# Reshaping a minibinder against a protein-glutamate methylesterase

The target, a protein-glutamate methylesterase from Sphingomonadaceae: MFFHSLPPKIGVPILVTQHLPPAFMSVFARQLGSAALRPCWVAENGMKLEADQVFVAPGEKHLSVERREDGTYARLSSRPARSGCCPSVDPMFDSAAREFGAGALGVVLTGMGRDGADGAAKLVACGGAVIAQDEDSSAVWGMPRAVTDAGLIAASGSPGELADLVAQRLERD

The starting design, an 82-residue minibinder: SREIALAELRKAQRILEAVDPAEFTPEGVVEKLAPGAEVLLENAGPEVRFSIIEVFGNPNPGYTLEDFRDAVADLIRFFERQ

Structure prediction before any mutation:
């Protein structure tokens, strides 16, 4: 729903961390690419993050972003994350906050646990924004609840409403 | 099958209620929940499939017993709304 509702060109890469067993990441990426109507990859270390493409954390490593002179690149790490989850949202959000500051936008959708709340705090502290899926539309309102209850979100809504908010924010740039 | 999915989720809820917190591991819980996962996936729409896999098939070391209990309760409410 969220990815289907995004405009086809938003001018930025999209990074996705989903809590899944490693065996499901290729299937997940394929289905996500079909829904998003744009290329979707399971990220590899050093992969260039092209605008309007989707990059999914592999099942055994955390996906982070690194800016270089000539573009933005994926960085994978096996270092344990604070949440204990792998892949973890927290390292992804940490790197986005570090590399993009106020230009970073975090979107927290349905998910189990509380992974991402620490990284969301860093995004907000650096001037970025976090939005989260509401309870009524969430299959599992764990991760979105954690960022919501911590007072970190700028808005909440259904996946379609969140996609509209992303499009609006990116059009201001 | 919405009713079949709800019945499996309520079984999962009872399993989680019986887990001793002192003996909790994510692997142990997923092992106990795994038999119901196939039935749930056969009775769920595509939009919830990966949420089911996360809860019933992913023994993530970062999950607590309360995370599992909350997730199953959320899934019950989700299916009740459909």
């Amino acid at each position: 729903m969220f990815f289907h509702s995004l405009p086809p060109k938003i001018g930025v890469p999209i990074l996705v961390t989903q809590h899944l067993p490693p065996a499901f990441m290729s299937v997940f990426a394929r289905q996500l690419g079909s829904a998003a109507l744009r290329p979707c990859w399971v990220a590899e270390n050093g992969m260039k993050l092209e605008a309007d493409q989707v990059f999914v954390a592999p099942g055994e490593k955390h996906l982070s972003v690194e800016r270089r002179e000539d573009g933005t690149y994926a960085r994978l790490s096996s270092r344990p994350a604070r949440s204990g989850c792998c892949p973890s949202v927290d390292p992804m959000f940490d790197s986005a906050a570090r590399e993009f500051g106020a230009g970073a936008l975090g979107v927290v959708l349905t998910g189990m646990g509380r992974d991402g709340a620490d990284g969301a705090a860093k995004l907000v502290a650096c001037g970025g924004a976090v939005i989260a899926q509401d309870e009524d539309s969430s299959a599992v309102w764990g991760m979105p609840r954690a960022v919501t209850d911590a007072g970190l979100i700028a808005a909440s809504g259904s996946p379609g409403e969140l996609a509209d908010l992303v499009a609006q924010r990116l059009e201001r740039d | 099958s919405r009713e079949i999915a709800l019945a499996e989720l309520r079984k999962a809820q009872r399993i989680l209620e019986a887990v001793d917190p002192a003996e909790f591991t994510p692997e142990g819980v997923v092992e106990k929940l795994a038999p119901g996962a196939e039935v749930l996936l056969e009775n769920a729409g595509p939009e919830v499939r990966f949420s089911i896999i996360e809860v019933f098939g992913n023994p993530n070391p970062g999950y607590t017993l309360e995370d599992f209990r909350d997730a199953v309760a959320d899934l019950i409410r989700f299916f009740e709304r459909q």

The binder met the target with two helices and the loop between them. Helix 3 lay against target H19, L20, P21 and the helix carrying F24, F28 and Q31. The loop reached target G84 and C85, while helix 4 ran from target M112 to the stretch between D136 and W141.

All structures and binding outcomes here were computed, not measured. Each round made substitutions in the incumbent, the best design up to that point.

## The loop and its flanking helices

Round 1 combined N58F, N60Q and F68Y. In the binder's loop, N58 had rested on target L20 and P21, and N60 on C85; in helix 4, F68 had touched target M112. The trio was predicted to strengthen binding and was carried forward. F58 additionally reached target H19, Q60 hydrogen-bonded to the backbone of C86, and Y68 stayed on M112. The longer loop side chains may have outweighed losses elsewhere, including binder D67's salt bridge to target R114, but no substitution could be credited individually.

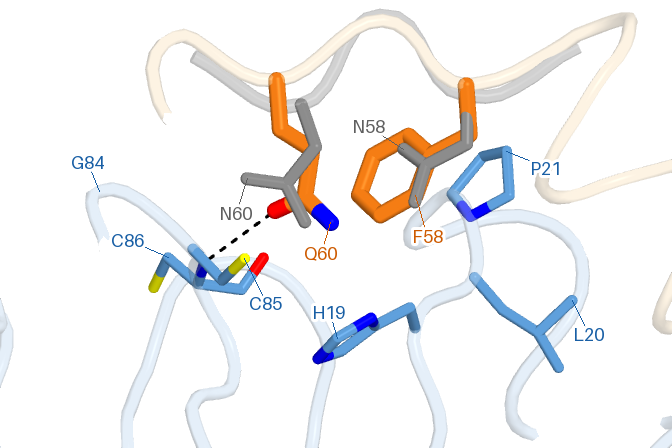
N58F and N60Q near target H19, L20, P21, C85 and C86, with old side chains gray, new ones orange and target residues blue. Each close-up shows one of several predicted models, with close polar atoms joined by dashes; the description keeps to bonds found in a majority of the models.

Round 2 made D67E and D74L in helix 4. D67 had touched target G113, while D74 had lain against V140 and W141, hydrogen-bonding to the latter's backbone. Predicted affinity was much lower. Both replacements kept those neighbors, but leucine's side chain could not form the hydrogen bond, and binder A71 lost target V140. The missing polar anchor was a plausible cause, though D67E may have contributed.

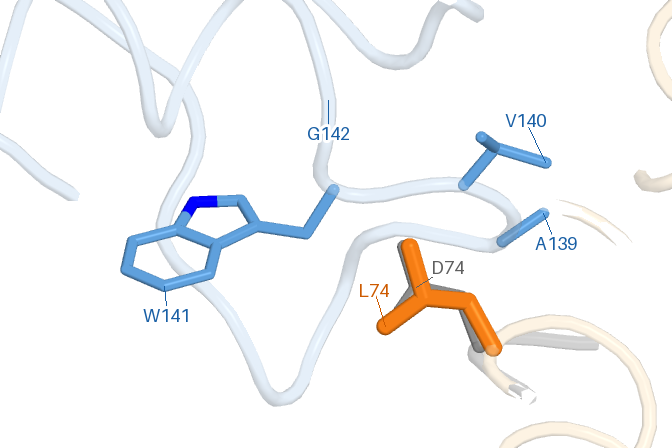
D74L beside target A139, V140, W141 and G142.

Round 3 tried R49N and F50M in helix 3 with F78N in helix 4. R49 had hydrogen-bonded to target Q31, F50 had nestled against L20, F28 and Q31, and F78 had covered S138 and A139. The variant was inferior by the score. Neither N49 nor M50 held target Q31, and N78 exchanged packing for hydrogen bonds to the S138 and A139 backbone. Those bonds perhaps failed to repay the lost aromatic surface.

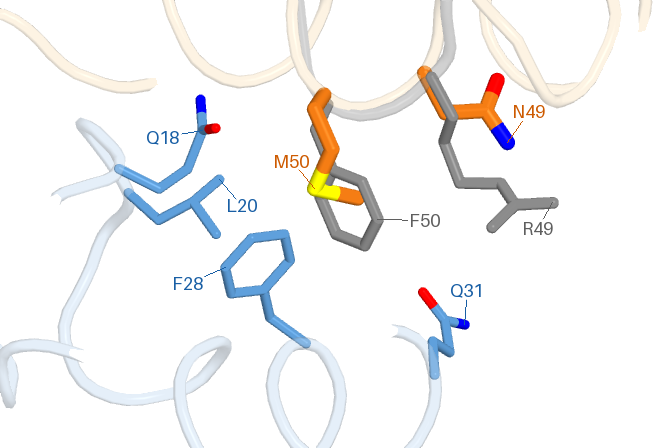
F50M and R49N with target L20, F28 and Q31.

Round 4 introduced V48T and G57L at helix 3 positions that had only grazed target A139 and P21, respectively. This design was predicted to bind more tightly and became the incumbent. Both contacts remained marginal, leaving the gain unexplained. Leucine generally favors a helix more than glycine does, so a steadier helix 3 was one possibility.

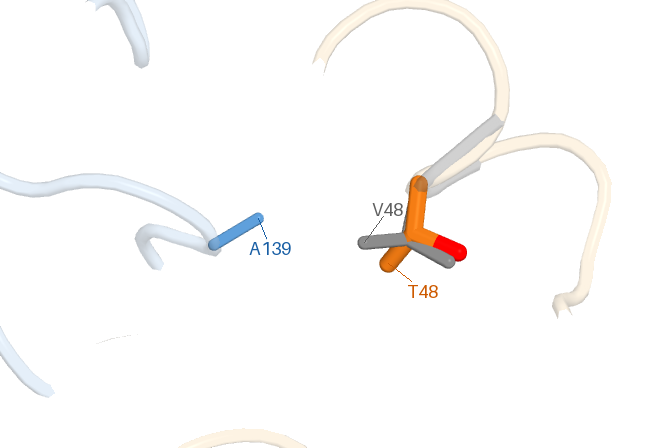
V48T near target A139.

Round 5 brought together E54H, F58L and D67E. E54, in helix 3, had hydrogen-bonded to target H19 and the backbone of M112. F58 had covered target H19, L20 and P21, and D67 had touched G113 and, in this model, paired with R114. The set was predicted to be severely damaging. L58 retained its partners, but H54 packed without either hydrogen bond, E67 lacked the salt bridge, and binder Y63 lost its bond to target H19. Disruption of this polar network probably contributed.

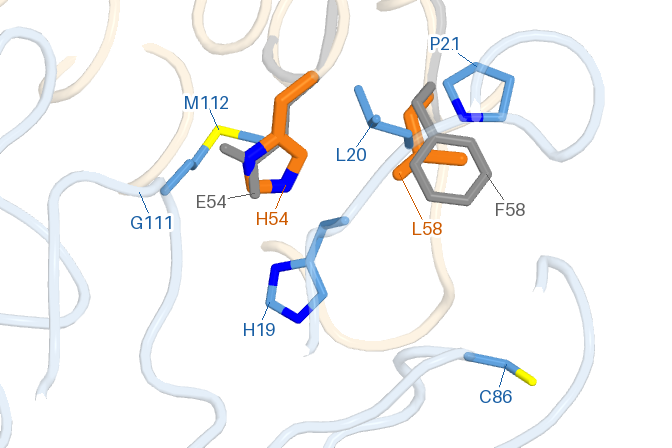
E54H and F58L among target H19, L20, P21, G111 and M112.

Round 6 placed Q60H and G62H in the loop. Q60 had touched target C85 and bonded to the C86 backbone, while G62 had shared a backbone-to-backbone hydrogen bond with G84. Binding was predicted to weaken greatly. H60 found no lasting partner, and H62 leaned on target S83 and G84 without the bond. Glycine permits backbone angles that other residues resist, so the loop may have lost its fit.

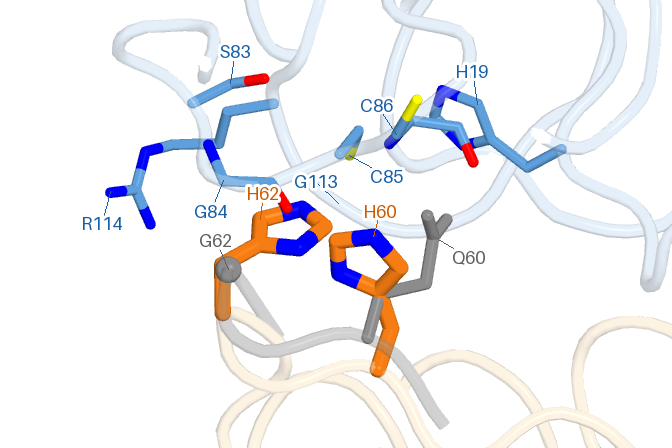
Q60H and G62H alongside target S83, G84, C85 and C86.

## Helix 1, away from the contact surface

Round 7 tested A18G in binder helix 1 and A22E in the following loop, where neither alanine had steadily touched the target. Predicted affinity was essentially unchanged, and the incumbent stayed. The new residues also made no steady contact, consistent with their lack of effect.

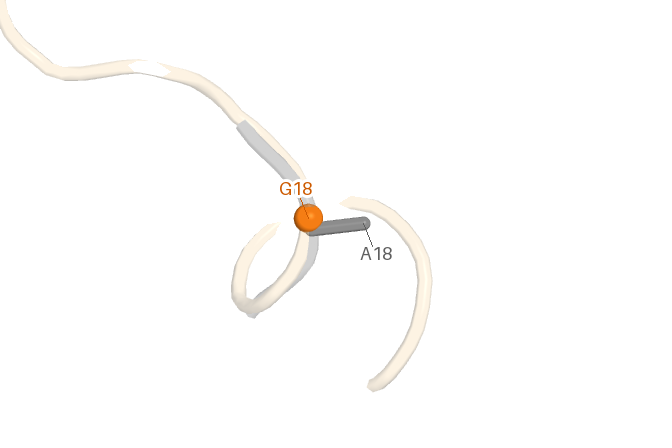
A18G, with no target residue near enough to draw.

Round 8 made A5V alone, at another helix 1 position without a steady target partner. It was predicted to be advantageous and joined the incumbent. Valine gained no partner either, so the contacts offered no explanation. Its extra hydrophobic bulk might have improved packing within the binder.

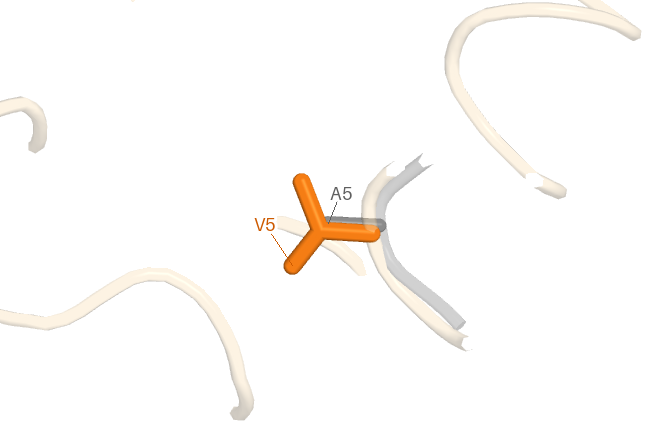
A5V, with no target residue within drawing range.

## The contact faces of helices 3 and 4

Round 9 combined L57P, D67E and L75I. L57 had brushed target P21, D67 had touched G113, and L75 had lain on A139 and V140, with a backbone hydrogen bond to A139. The result was far inferior by the score. P57 had no steady contact, E67 stayed on target G113, and I75 kept the bond but stopped packing against A139. Proline may have distorted helix 3, whose F50 and V55 also lost contacts, although the other substitutions remained suspects.

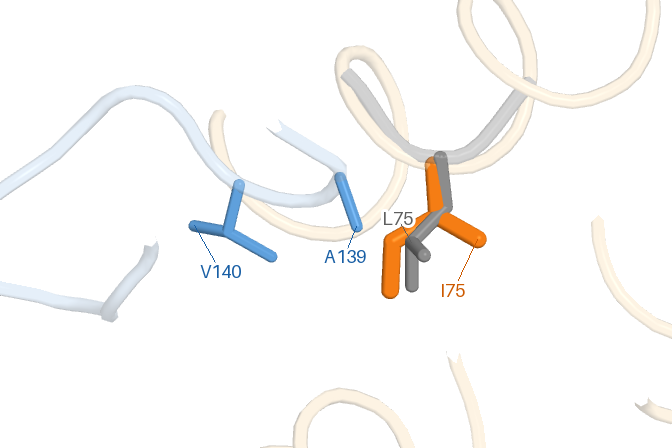
L75I next to target A139 and V140.

Round 10 tried F50L, replacing the ring that had met target L20, F28 and Q31. It was predicted to be tolerated, with no gain, and was not kept. Leucine held target L20 and F28 but released Q31, suggesting that the hydrophobic contacts sufficed. Binder G62's bond to target G84 also disappeared without evident cost.

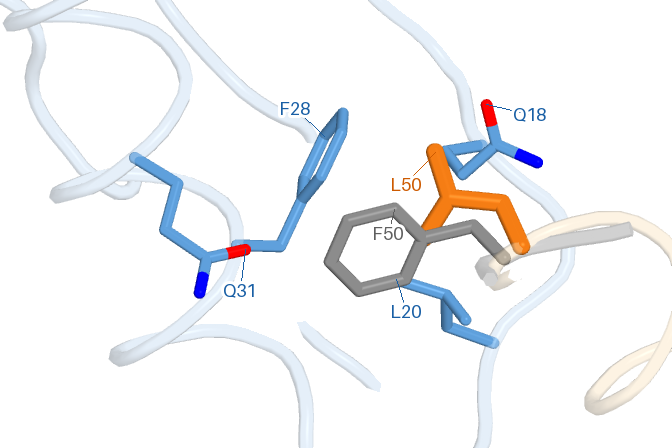
F50L facing target L20, F28 and Q31.

Round 11 paired E54D with F78V. E54 had bonded to target H19 and the M112 backbone, and F78 had spanned S138 and A139. The pair was predicted to weaken binding. D54 scarcely reached its target partners, V78 retained only A139, and binder D74 came near the like-charged target E135. Aspartate kept glutamate's charge but was one carbon shorter, so reach probably mattered, as the lost ring may have.

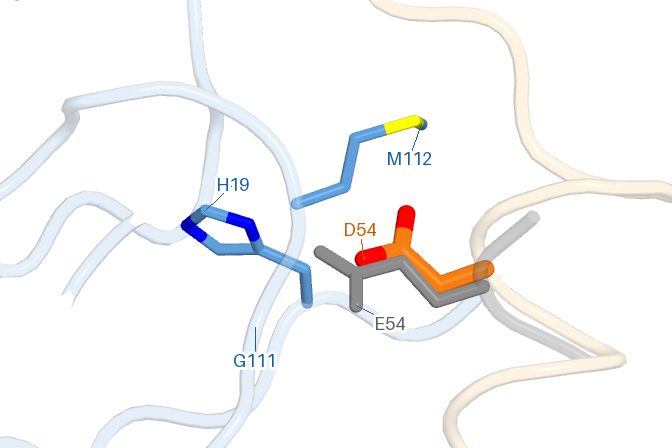
E54D near target H19, G111 and M112.

## Around the loop, between target H19 and C86

Round 12 made F58N and Q60D. F58 had covered target H19, L20 and P21, while Q60 had engaged C85 and the C86 backbone. The variant was about level by the score, so the incumbent stood. N58 gave up target H19, which binder Y63 now packed against, and D60 preserved glutamine's contacts, hydrogen bond included. A shorter polar side chain seemed adequate at position 60.

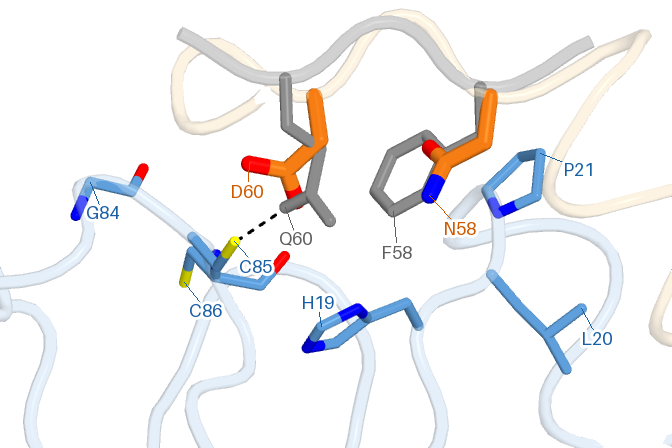
F58N and Q60D with target H19, L20, P21, C85 and C86.

Round 13 isolated F58N, removing the ring from target H19, L20 and P21. Predicted affinity hardly moved, and F58 was retained. Asparagine still touched target L20 and P21, while binder E54 picked up G111. The ring thus appeared dispensable here, hinting that round 1 had owed more to N60Q or F68Y.

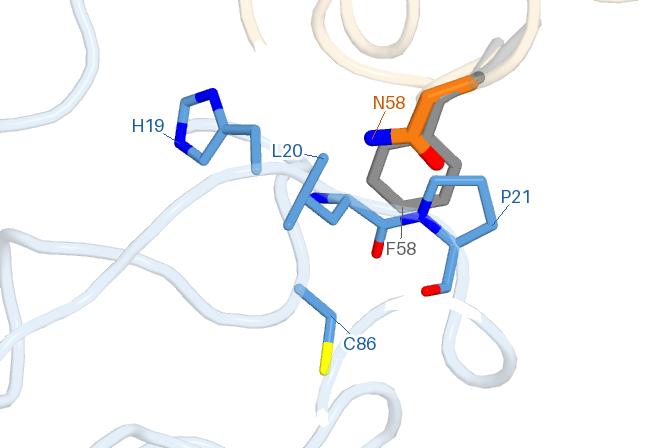
F58N beside target H19, L20 and P21.

Round 14 joined R49N to Q60D, replacing residues that had hydrogen-bonded to target Q31 and the C86 backbone, respectively. The pair was predicted to be neutral and was not adopted. D60 again kept its bond, whereas N49 lost steady contact. The bond to target Q31 therefore looked optional, shifting suspicion for round 3 toward F50M or F78N.

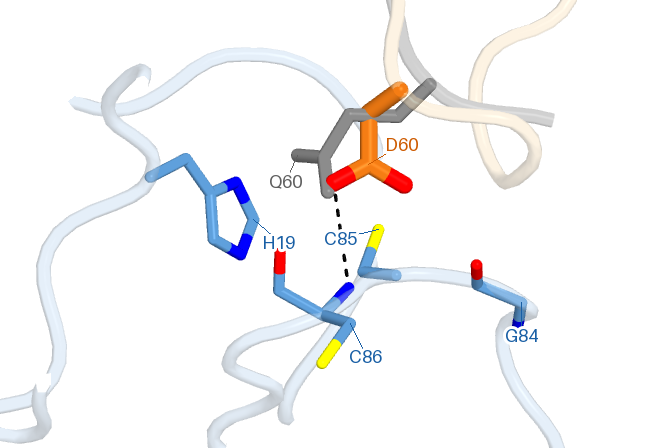
Q60D by target G84, C85 and C86.

Round 15 tested F58A and Q60W, where F58 had rested on target H19, L20 and P21, and Q60 had engaged C85 and C86. This design was predicted to bind more weakly. A58 reached only target P21, while W60 spread over H19, L20, G84, C85 and C86 and kept the backbone bond. Broader contact did not ensure a better fit: tryptophan may have crowded the loop, or alanine covered too little.

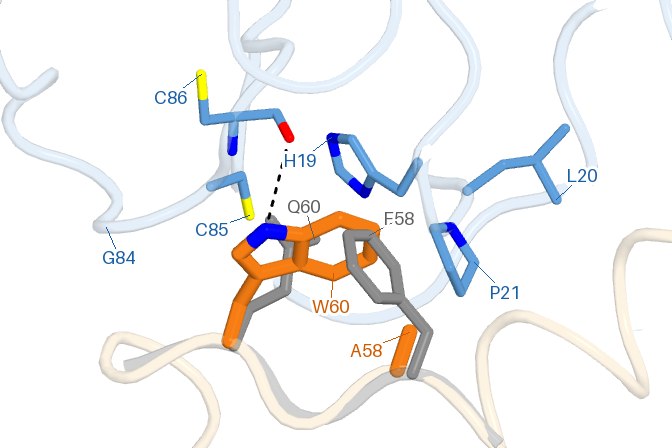
Q60W and F58A amid target H19, L20, P21, G84, C85 and C86.

Round 16 made F58Y, adding a hydroxyl to the ring that had lain on target H19, L20 and P21. Predicted affinity was lower. Tyrosine kept that packing and bonded to the target C86 backbone, while binder G62 lost its bond to G84. The same loss had seemed harmless in round 10, so the contacts did not settle the cause. Stripping water from the hydroxyl may have cost more than its new bond returned.

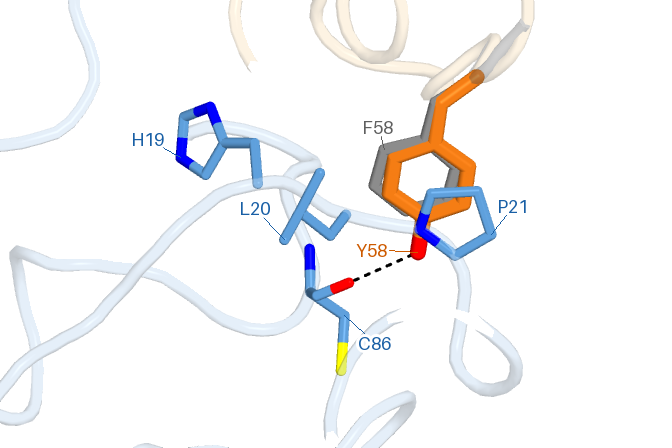
F58Y with target H19, L20, P21 and C86.

Round 17 combined R49Y, E54D and F58Y. R49 had bonded to target Q31, E54 had bonded to H19 and M112, and F58 had covered H19 through P21. The combination was predicted to be damaging. Y49 merely skimmed target F24, D54 lost glutamate's hydrogen bonds, and Y58 again bonded to the C86 backbone. This echoed rounds 11 and 16 without separating each substitution's share.

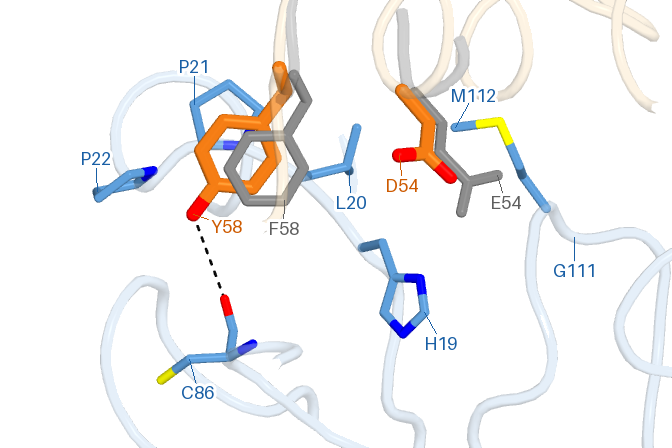
F58Y and E54D around target H19, L20, P21, C86 and M112.

Round 18 introduced Q60P and G62Q, at positions that had hydrogen-bonded to the backbones of target C86 and G84. The variant was predicted to bind far more weakly. P60 still touched target C85, and Q62 lay against S83 and G84, but both bonds were gone. As in round 6, an altered loop shape was a plausible cause, with either substitution potentially responsible.

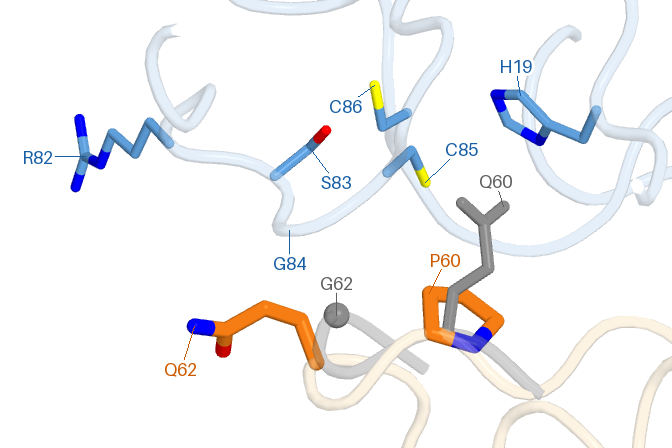
Q60P and G62Q near target S83, G84, C85 and C86.

## What the target wants from a binder

The best design emerged from round 8, carried A5V, V48T, G57L, N58F, N60Q and F68Y, and was far superior to the start by the score. Its interface was confidently predicted.

Its sequence: SREIVLAELRKAQRILEAVDPAEFTPEGVVEKLAPGAEVLLENAGPETRFSIIEVFLFPQPGYTLEDYRDAVADLIRFFERQ

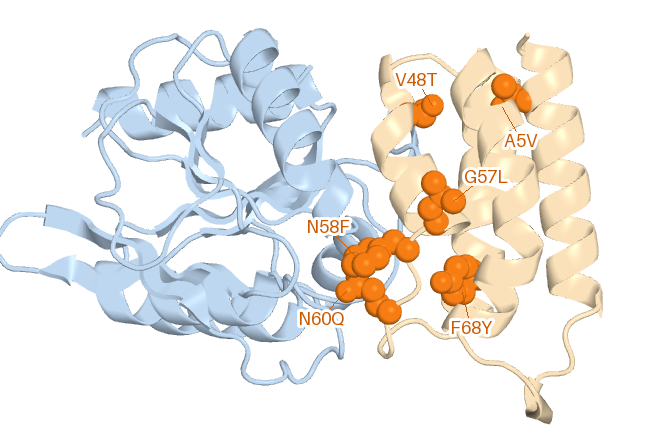
The whole final complex, with the target pale blue, the binder pale orange and side chains that differ from the start as orange spheres.

The predictions favored well-placed hydrogen bonds surrounded by hydrophobic packing. On the binder, that meant glutamate at 54, long enough to reach target H19 and the M112 backbone; glutamine or aspartate at 60 for the C86 backbone; glycine at 62; and aspartate at 74 for the W141 backbone. These preferences were inferred from combined substitutions.

For packing, binder position 50 accepted phenylalanine or leucine against target L20 and F28, and the favored designs kept L75 and F78 over target A139. Position 58 accepted phenylalanine or asparagine, but tyrosine was disfavored. Binder I53, V55, Y63, A71 and R81 also lined the interface but were never varied, and Y68, on target M112, was never tested alone. Predicted gains came from outside the main contacts too, through A5V and the V48T and G57L pair.

The predictions argued against combinations that shortened binder E54, put proline in helix 3, replaced F78 with a small residue, or altered Q60 and G62 together. D67E also warranted caution: it was never isolated, but every variant carrying it had much lower predicted affinity.